# Substitutions in a nanobody designed against ComGF

The target was the competence protein ComGF from Lactobacillales.

Target sequence: MQQQLQRTKEKEWEVFLIQLEYELKDDYFVKVADNTLYLKSERGEEVLIQPYQTMVRKRKNGGHQPMLTDVASFTLRKEKEQIQLEVVFLNGYKRWGQWEIQTA

Starting nanobody, numbered sequentially along the chain: EVQLVESGGGTVQPGGSLRLSCEVSGTTFSILDMGWDRQAPGKQRELVATILDDGFIIYADSVKGRFAISRDKDKNTVYLEMNNLKPEDTAVYYCDVGLFDYATGLSRDSWGQGTQVTVSS

Predicted structure:
Amino acid sequence: MQQQLQRTKEKEWEVFLIQLEYELKDDYFVKVADNTLYLKSERGEEVLIQPYQTMVRKRKNGGHQPMLTDVASFTLRKEKEQIQLEVVFLNGYKRWGQWEIQTA
Amino acid sequence: EVQLVESGGGTVQPGGSLRLSCEVSGTTFSILDMGWDRQAPGKQRELVATILDDGFIIYADSVKGRFAISRDKDKNTVYLEMNNLKPEDTAVYYCDVGLFDYATGLSRDSWGQGTQVTVSS
């Protein structure tokens, strides 16, 4: 009997969480604006994690990489030293997360 | 139409090695990730390893240090080197590819037919 899960969105979400945590660990936090996460690398490069069409993408050095696909909405807020995220996929799945940030 | 050609499975003794490969062809979509899942009889399918388009690699905890994933972008081929194989690694291994259409912003999964890996004492 095969488990009936929408494996693509669960896989994408798990991978996205790992990638986001990696970026937050490796890059400096700048701000959250317009549902976009602004980071800066140790080399001074701007890194954006933002909604675009029906995806969430990472932009760095003129490059463009999808991080999540089939996205209906991507809502990102900053509360004190925490960022909070809700994602709704086109199939109705909702996922959320929160992370502590360091503004050093 | 997307085609996945898997090879490299077989039967080995505990401690043995195998190398799996999967070549992807017949698609105009971008490849988001390439990797391997496995399913043992009576168990849930589980992720083994995947490599993302930017080179980021994820392994299941149960295979870290023993398995190595790699790819050849020119050939759209992903490889899994499996070392120090154990009886619990016995399963059907499926190539698993995430595809993305930039024109629509929509994604597709594609899986191979699976290749049997048997580790028997």
């Amino acid at each position: 009997m095969q488990q009936q899960l929408q494996r693509t969105k669960e896989k994408e979400w798990e991978v996205f969480l790992i990638q986001l945590e990696y970026e937050l660990k490796d890059d400096y936090f700048v701000k959250v604006a317009d549902n976009t996460l602004y980071l800066k690398s140790e080399r001074g490069e701007e890194v954006l994690i933002q909604p675009y069409q029906t995806m969430v993408r990472k932009r760095k050095n003129g490059g463009h990489q999808p991080m999540l696909t089939d996205v209906a909405s991507f809502t990102l807020r900053k509360e004190k030293e925490q960022i909070q995220l809700e994602v709704v996929f086109l199939n109705g799945y909702k996922r959320w997360g929160q992370w502590e940030i360091q503004t050093a | 139409e997307v085609q996945l050609v898997e090879s490299g499975g077989g039967t080995v003794q505990p401690g043995g090695s195998l190398r799996l490969s999967c070549e992807v062809s017949g698609t105009t979509f971008s490849i988001l990730d390439m990797g391997w899942d496995r399913q043992a009889p009576g168990k849930q399918r589980e992720l083994v390893a995947t490599i993302l388009d930017d080179g980021f690699i994820i392994y299941a905890d149960s295979v870290k240090g023993r398995f190595a994933i790699s790819r050849d972008k020119d050939k759209n081929t992903v490889y899994l080197e499996m070392n120090n194989l154990k009886p619990e690694d016995t399963a059907v291994y499926y190539c698993d590819v995430g595809l993305f259409d930039y024109a629509t912003g929509l994604s597709r999964d594609s899986w191979g037919q699976g290749t049997q890996v048997t580790v028997s004492s």

All structures and outcomes described here were predicted by computation, and none was measured in a laboratory.

## Trial 1: Ser110Thr

Ser110, in the binder's CDR3, had no consistent contact with the target. Ser110Thr was a predicted loss for binding, and the starting design remained the template, the best design so far. The variant could not be placed reliably on the target, and the contacts did not explain why an extra methyl group mattered.

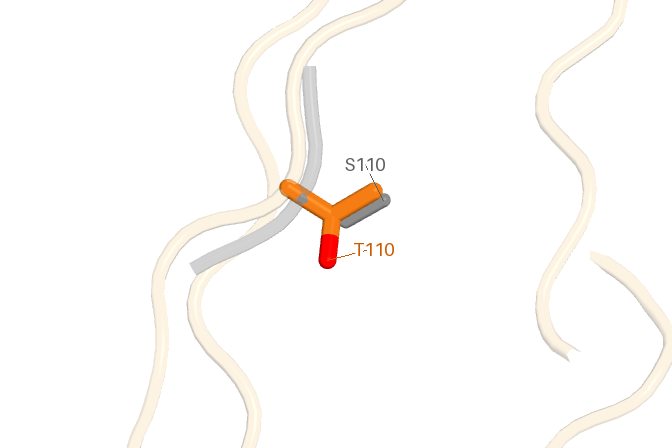
Ser110Thr is overlaid on the template's pose, with the old side chain gray and the new one orange; target residues, blue in close-ups, are too distant to appear. Dashes in these pictures mark polar contacts in a single prediction; the discussion ignores those that don't recur across predictions.

## Trial 2: Leu106Pro

Leu106 in CDR3 only grazed target Thr54, Asp70 and Leu90. Modelling Leu106Pro suggested poorer binding, so the template was kept. No dependable complex emerged. Since the leucine made so little contact, proline may have done its harm by restricting the loop's backbone.

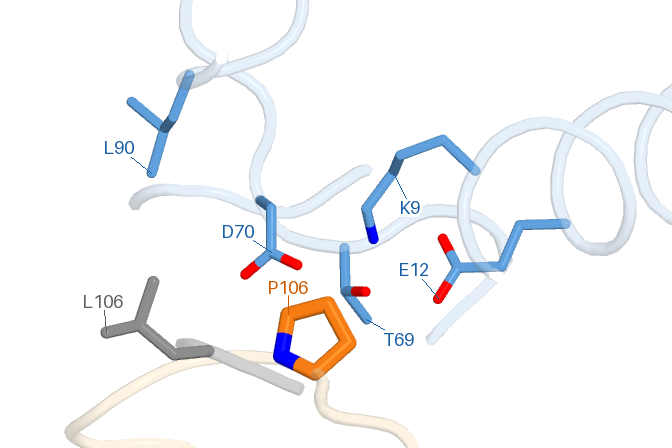
Leu106Pro is overlaid on the template's pose near target Thr69, Asp70 and Leu90.

## Trial 3: Tyr102Leu

Tyr102 in CDR3 lay against target Met55, His64 and Pro66. With Tyr102Leu, predicted binding weakened, and tyrosine was retained. The variant's position was uncertain, but a smaller, branched side chain plausibly covered this patch less well than a flat ring.

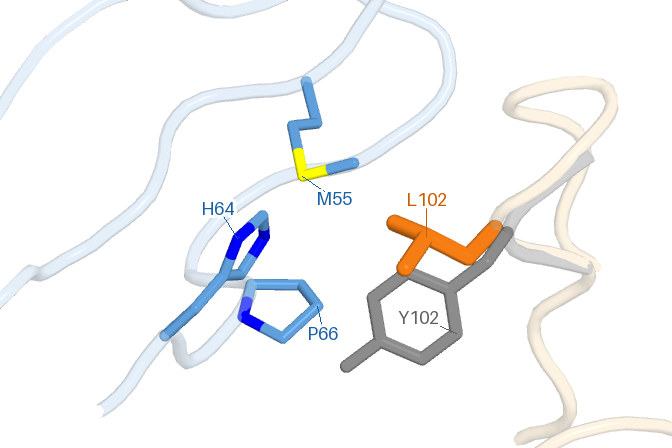
Tyr102Leu is overlaid on the template's pose beside target Met55, His64 and Pro66.

## Trial 4: Asp96Ser/Gly98Leu/Ser110Thr

In CDR3, Asp96 formed salt bridges with target Arg7 and Lys11, while Gly98 and Ser110 had no regular partners. For Asp96Ser/Gly98Leu/Ser110Thr, predicted affinity went down, and the set was discarded. The complex was poorly defined. Removing the salt bridges may have contributed, although Ser110Thr had already been unfavorable alone.

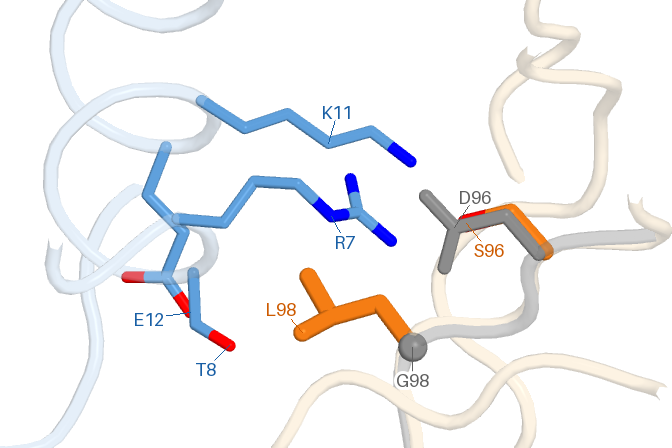
Asp96Ser and Gly98Leu are overlaid on the template's pose with target Arg7, Thr8, Lys11 and Glu12.

## Trial 5: Asp96Ser/Ser110Thr

This pair again removed the binder's charge facing target Arg7 and Lys11 and enlarged its noncontacting Ser110, but left its Gly98 alone. When Asp96Ser/Ser110Thr was put into the binder, computed affinity fell, and the template stood. No binding mode could be assigned with confidence. Leucine at binder position 98 was evidently not required for a loss.

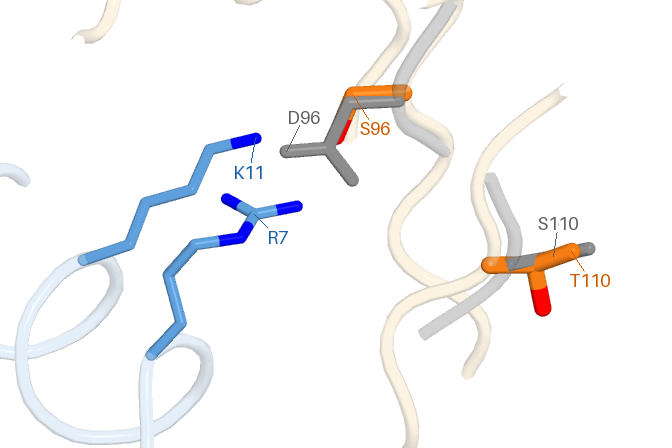
Asp96Ser/Ser110Thr is overlaid on the template's pose with target Arg7 and Lys11.

## Trial 6: Gly98Leu/Ser110Thr

Here the binder kept Asp96 and changed only Gly98 and Ser110, neither of which consistently touched the target. The predicted outcome of Gly98Leu/Ser110Thr for engagement of the target was a loss, and neither substitution was kept. Placement was again unreliable. Because all three combinations so far contained Ser110Thr, they revealed little about its companions.

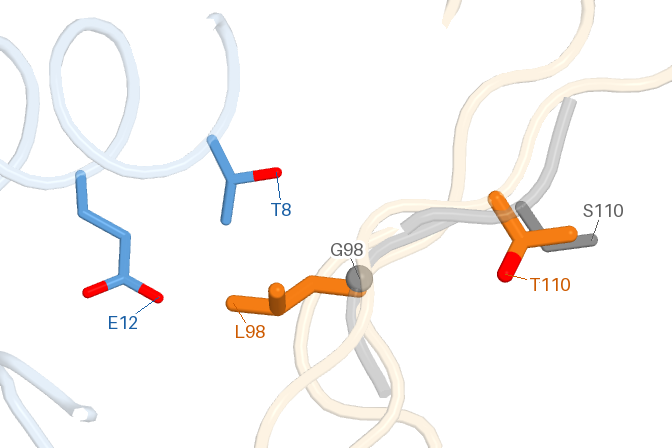
Gly98Leu/Ser110Thr is overlaid on the template's pose with target Thr8 and Glu12.

## Trial 7: Asp33Tyr/Leu106Arg

Asp33 in CDR1 formed a salt bridge with target Lys11, and Leu106 in CDR3 brushed target Thr54, Asp70 and Leu90. Asp33Tyr/Leu106Arg was a predicted gain for binding and became the template.

The new Tyr33 rested against target Lys11, which now paired with framework Asp37. The new Arg106 lay along target Thr54 and Leu90 and formed a salt bridge with target Asp70, although binder Phe100 and Tyr102 lost contact with target Met55. Either substitution could have helped, the tyrosine by covering a lysine that still had a charged partner, or the arginine by reaching an acidic loop residue.

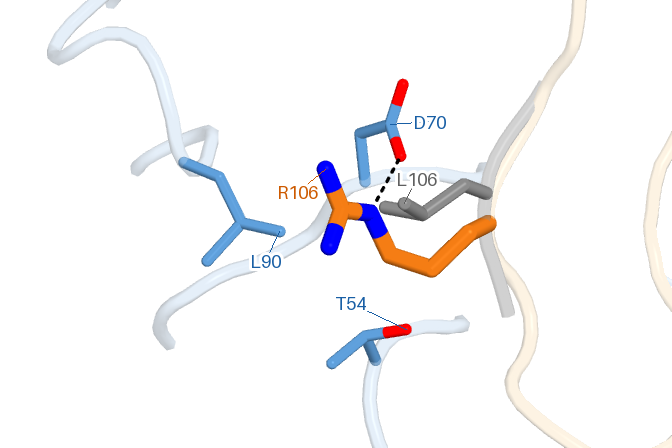
Leu106Arg is shown with target Thr54, Asp70 and Leu90.

## Trial 8: Phe56Leu/Thr104Lys/Ser107Val

Phe56 in CDR2 covered Ile18, Gln19 and Tyr22 on a target helix. In CDR3, Thr104 had a backbone hydrogen bond with target Thr54, and Ser107 was hydrogen-bonded to target Asp70. Modelling Phe56Leu/Thr104Lys/Ser107Val suggested much poorer binding, and the set was dropped. No credible arrangement was found. Valine lacks serine's hydroxyl and leucine offers less surface than phenylalanine, but the loss could not be traced to one substitution.

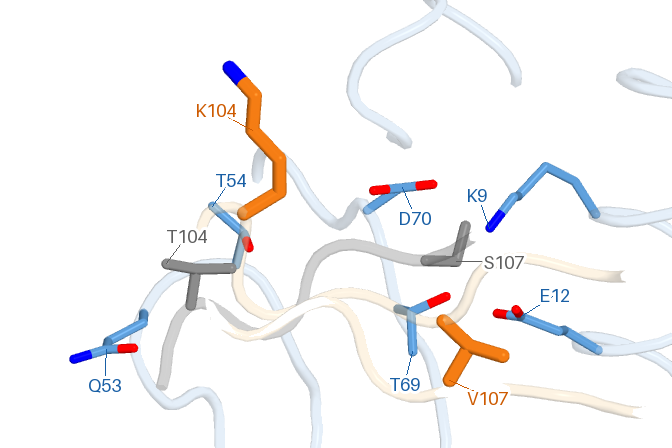
Ser107Val and Thr104Lys are overlaid on the template's pose near target Gln53, Thr54, Thr69 and Asp70.

## Trial 9: Tyr102Arg/Gly105Tyr

Binder Tyr102 now touched target His64, and binder Gly105 shared a backbone-to-backbone hydrogen bond with target Asp70. With Tyr102Arg/Gly105Tyr, predicted binding held roughly steady, leaving the template unchanged. The arginine found no stable partner, whereas the new tyrosine lay against target Tyr52, Gln53 and Met55 and made a backbone hydrogen bond with target Thr54. Aromatic contact gained at one position may have offset that lost at the other.

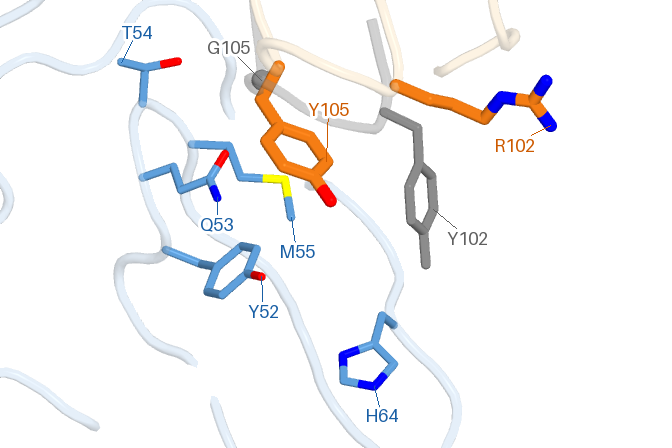
Gly105Tyr and Tyr102Arg are shown with target Tyr52, Gln53, Thr54, Met55 and His64.

## Trial 10: Asp54Tyr

Asp54 in CDR2 formed a salt bridge with target Lys58 and met target Gln65 through packing and a backbone hydrogen bond. For Asp54Tyr, predicted affinity went sharply down, so aspartate stayed. The variant had no well-defined position on the target. A bulky neutral ring probably suited this polar site less well than a short acidic side chain.

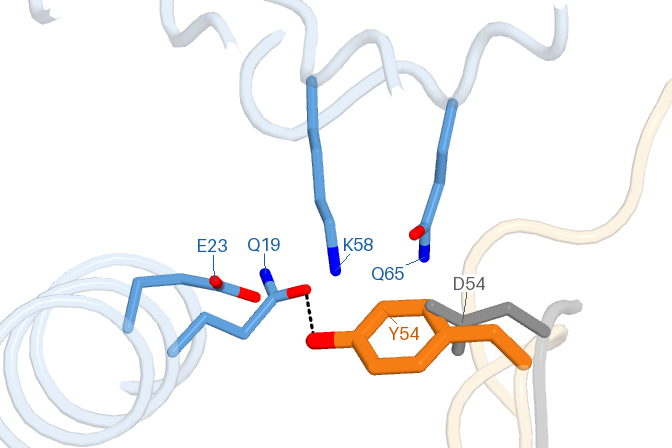
Asp54Tyr is shown with target Gln19, Glu23, Lys58 and Gln65.

## Trial 11: Tyr33Ser/Ser107Pro

Binder Tyr33 rested on target Lys11, and binder Ser107 held target Asp70 through hydrogen bonds. When Tyr33Ser/Ser107Pro was introduced, computed affinity fell steeply, and the pair was rejected. The complex could not be modelled with confidence. Both changes were plausible causes, since serine cannot replace a ring's surface and proline has neither a hydroxyl nor a backbone amide hydrogen.

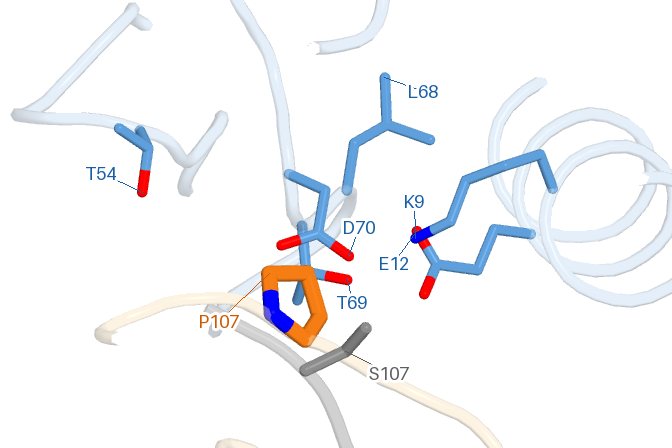
Ser107Pro is overlaid on the template's pose near target Lys9, Thr69 and Asp70.

## Trial 12: Tyr33Asp/Gly98Leu/Arg106Ala

In the template, Tyr33 contacted target Lys11, Gly98 had no steady partner, and Arg106 engaged target Thr54, Asp70 and Leu90. The predicted outcome of Tyr33Asp/Gly98Leu/Arg106Ala for engagement was essentially no change, and the template was retained.

The binder shifted, leaving its Asp33 and Ala106 without lasting contacts and its Leu98 just reaching target Glu12. Binder Phe100, Tyr102 and Ser107 regained contacts with target Met55, Pro66 and Thr69, respectively. These contacts, or the leucine itself, may have compensated for the two large side chains removed.

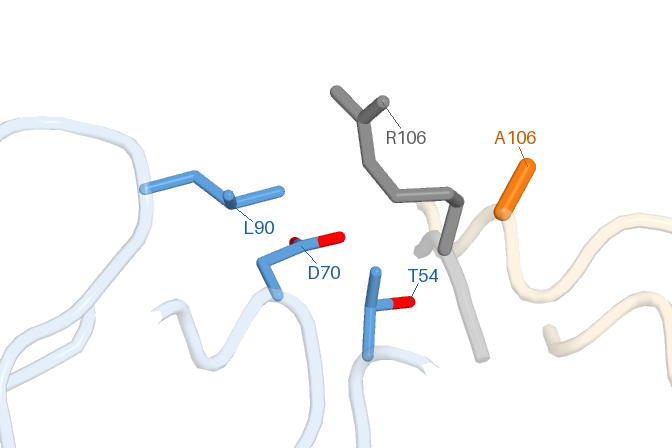
Arg106Ala is shown with target Thr54, Asp70 and Leu90.

## Trial 13: Gly98Leu

Gly98 in CDR3, still without a consistent target contact, was next replaced alone. Gly98Leu was a large predicted gain for binding and was carried forward.

The leucine packed against target Glu12, while binder Tyr33 extended its contact to target Val15 and binder Phe100 recovered target Met55. Leucine probably filled space beside the glutamate's methylene groups, and it may also have steadied the loop. Comparison with trial 12 implied that Tyr33Asp and Arg106Ala had together cancelled this benefit.

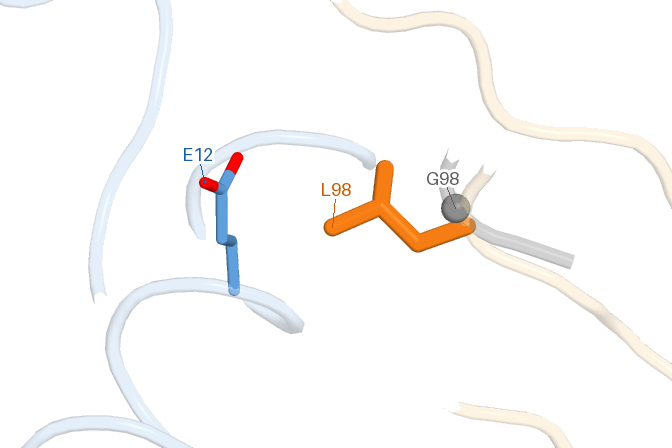
Gly98Leu is shown with target Glu12.

## Trial 14: Asp96Ser/Arg106Val/Ser110Thr

Binder Asp96 formed a salt bridge with target Lys11, and binder Arg106 formed one with target Asp70 while also touching target Leu90. Binder Ser110 had no regular partner. Modelling Asp96Ser/Arg106Val/Ser110Thr suggested better binding, and all three entered the template.

The new side chains explained little: serine grazed target Lys11, threonine grazed target Gln2, and valine made no stable contact. Framework Arg45, however, no longer lay near the like charge of target Arg7, and it gained packing against target Met1 and Leu5 and a salt bridge with target Glu10. This rearrangement may have outweighed the lost salt bridges. Asp96Ser/Ser110Thr had been unfavorable in trial 5, so its effect may have depended on the surrounding sequence.

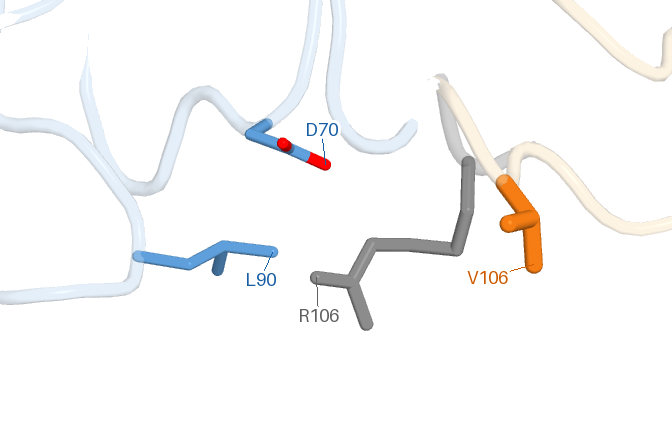
Arg106Val is shown with target Asp70 and Leu90.

## Trial 15: Tyr33Asp/Ser96Asp/Thr110Ser

Binder Tyr33 now spanned target Lys11, Glu12 and Val15, while binder Ser96 and Thr110 lightly touched target Lys11 and Gln2, respectively. With Tyr33Asp/Ser96Asp/Thr110Ser, which restored three starting residues, predicted binding weakened greatly, and the template stood. No reliable complex was obtained. Exchanging the ring for a negative charge near target Glu12 was a plausible cause, though it was not tested alone.

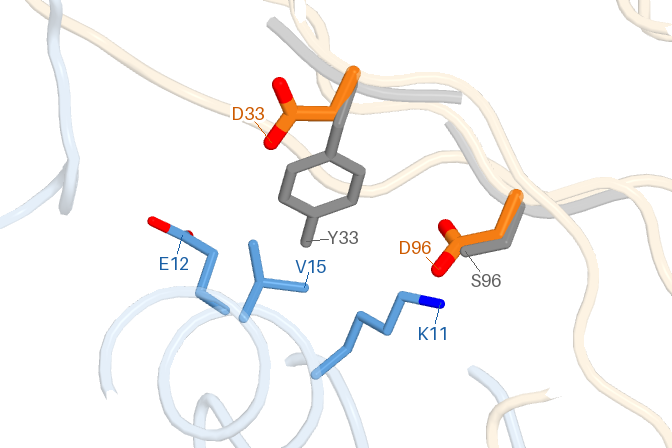
Tyr33Asp and Ser96Asp are overlaid on the template's pose with target Lys11, Glu12 and Val15.

## Trial 16: Leu32Glu/Leu98Phe

Leu32 in CDR1 lay against target Pro66, and Leu98 in CDR3 against target Glu12. For Leu32Glu/Leu98Phe, predicted affinity went down, and both leucines were kept.

The glutamate still touched target Pro66, but the phenylalanine contacted target Pro66 and Thr69 instead of Glu12. Binder Leu52 lost target Val15, and binder Ser107 lost a hydrogen bond to target Asp70. The larger ring may have disturbed the fit, or the charge may have been poorly suited to the nonpolar proline.

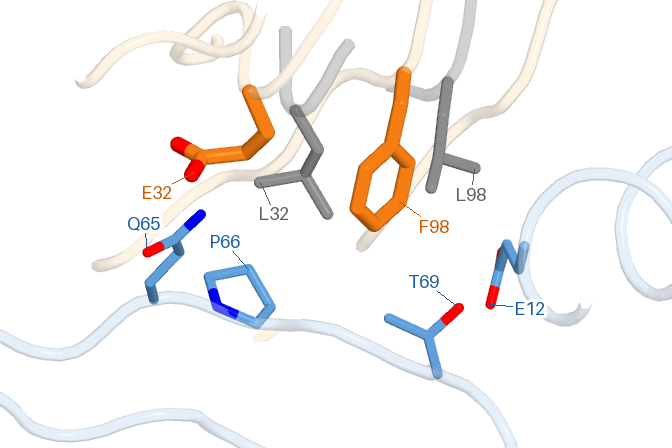
Leu98Phe and Leu32Glu are shown with target Glu12, Gln65, Pro66 and Thr69.

## Trial 17: Ile58Val/Ser96Arg

Ile58 in CDR2 sat against target Val15 and Ile18, and Ser96 in CDR3 only just reached target Lys11. When Ile58Val/Ser96Arg was put into the binder, computed affinity fell markedly, and neither change was adopted. The variant's placement was uncertain. Valine may have thinned the hydrophobic contact, and arginine may have crowded or repelled target Lys11, but these effects were not separated.

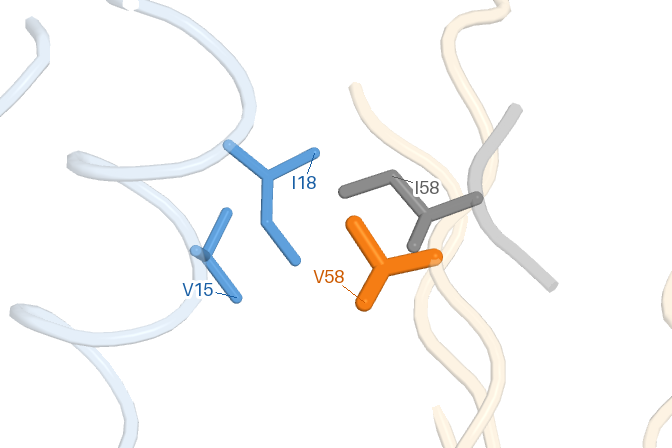
Ile58Val is shown with target Val15 and Ile18.

## The final design and what the predictions favored

The best design was that of trial 14, which differed from the start by Asp33Tyr/Asp96Ser/Gly98Leu/Leu106Val/Ser110Thr. It was predicted to bind far better than the starting nanobody, and its interface was modelled with confidence.

Final sequence: EVQLVESGGGTVQPGGSLRLSCEVSGTTFSILYMGWDRQAPGKQRELVATILDDGFIIYADSVKGRFAISRDKDKNTVYLEMNNLKPEDTAVYYCSVLLFDYATGVSRDTWGQGTQVTVSS

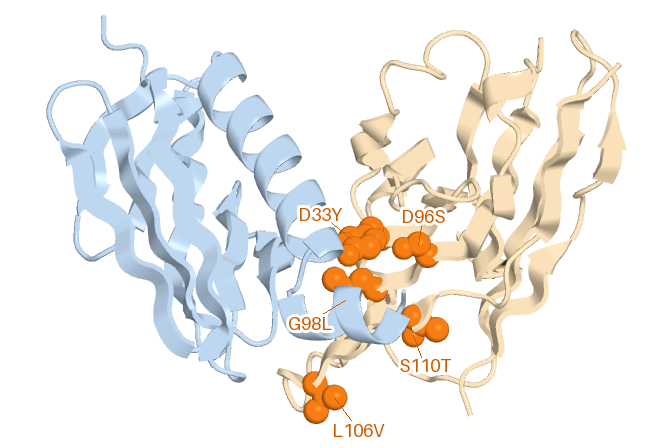
The final complex is shown with the target pale blue, the binder pale orange and the side chains that differ from the start as orange spheres.

Along the target's helical surface from Lys11 to Tyr22, the predictions favored aromatic and aliphatic side chains, even opposite charged residues. The binder supplied Tyr33, Leu52, Phe56, Ile58 and Leu98, the last being the only improvement isolated by a single substitution. Around target Met55, Pro66 and Thr69, the favored design kept Leu32, Phe100 and Tyr102, and its small Ser107 hydrogen-bonded to target Thr69 and Asp70. Its framework provided complementary charges, Asp37 for target Lys11 and Arg45 for target Glu10 and Glu14, along with the broad ring of Trp111 near the target's N terminus.

The predictions disfavored tyrosine at binder position 54, leucine at 102 and proline at 106, each tested alone. On the weaker evidence of combinations, they also argued against small polar residues at 33, valine or proline at 107, shorter side chains at 56 and 58, glutamate at 32, phenylalanine at 98 and arginine at 96. Salt bridges from binder positions 96 and 106 were dispensable in the final design, and threonine at 110 appeared in both losses and a gain, so the predictions favored judging these positions together with the rest of the sequence.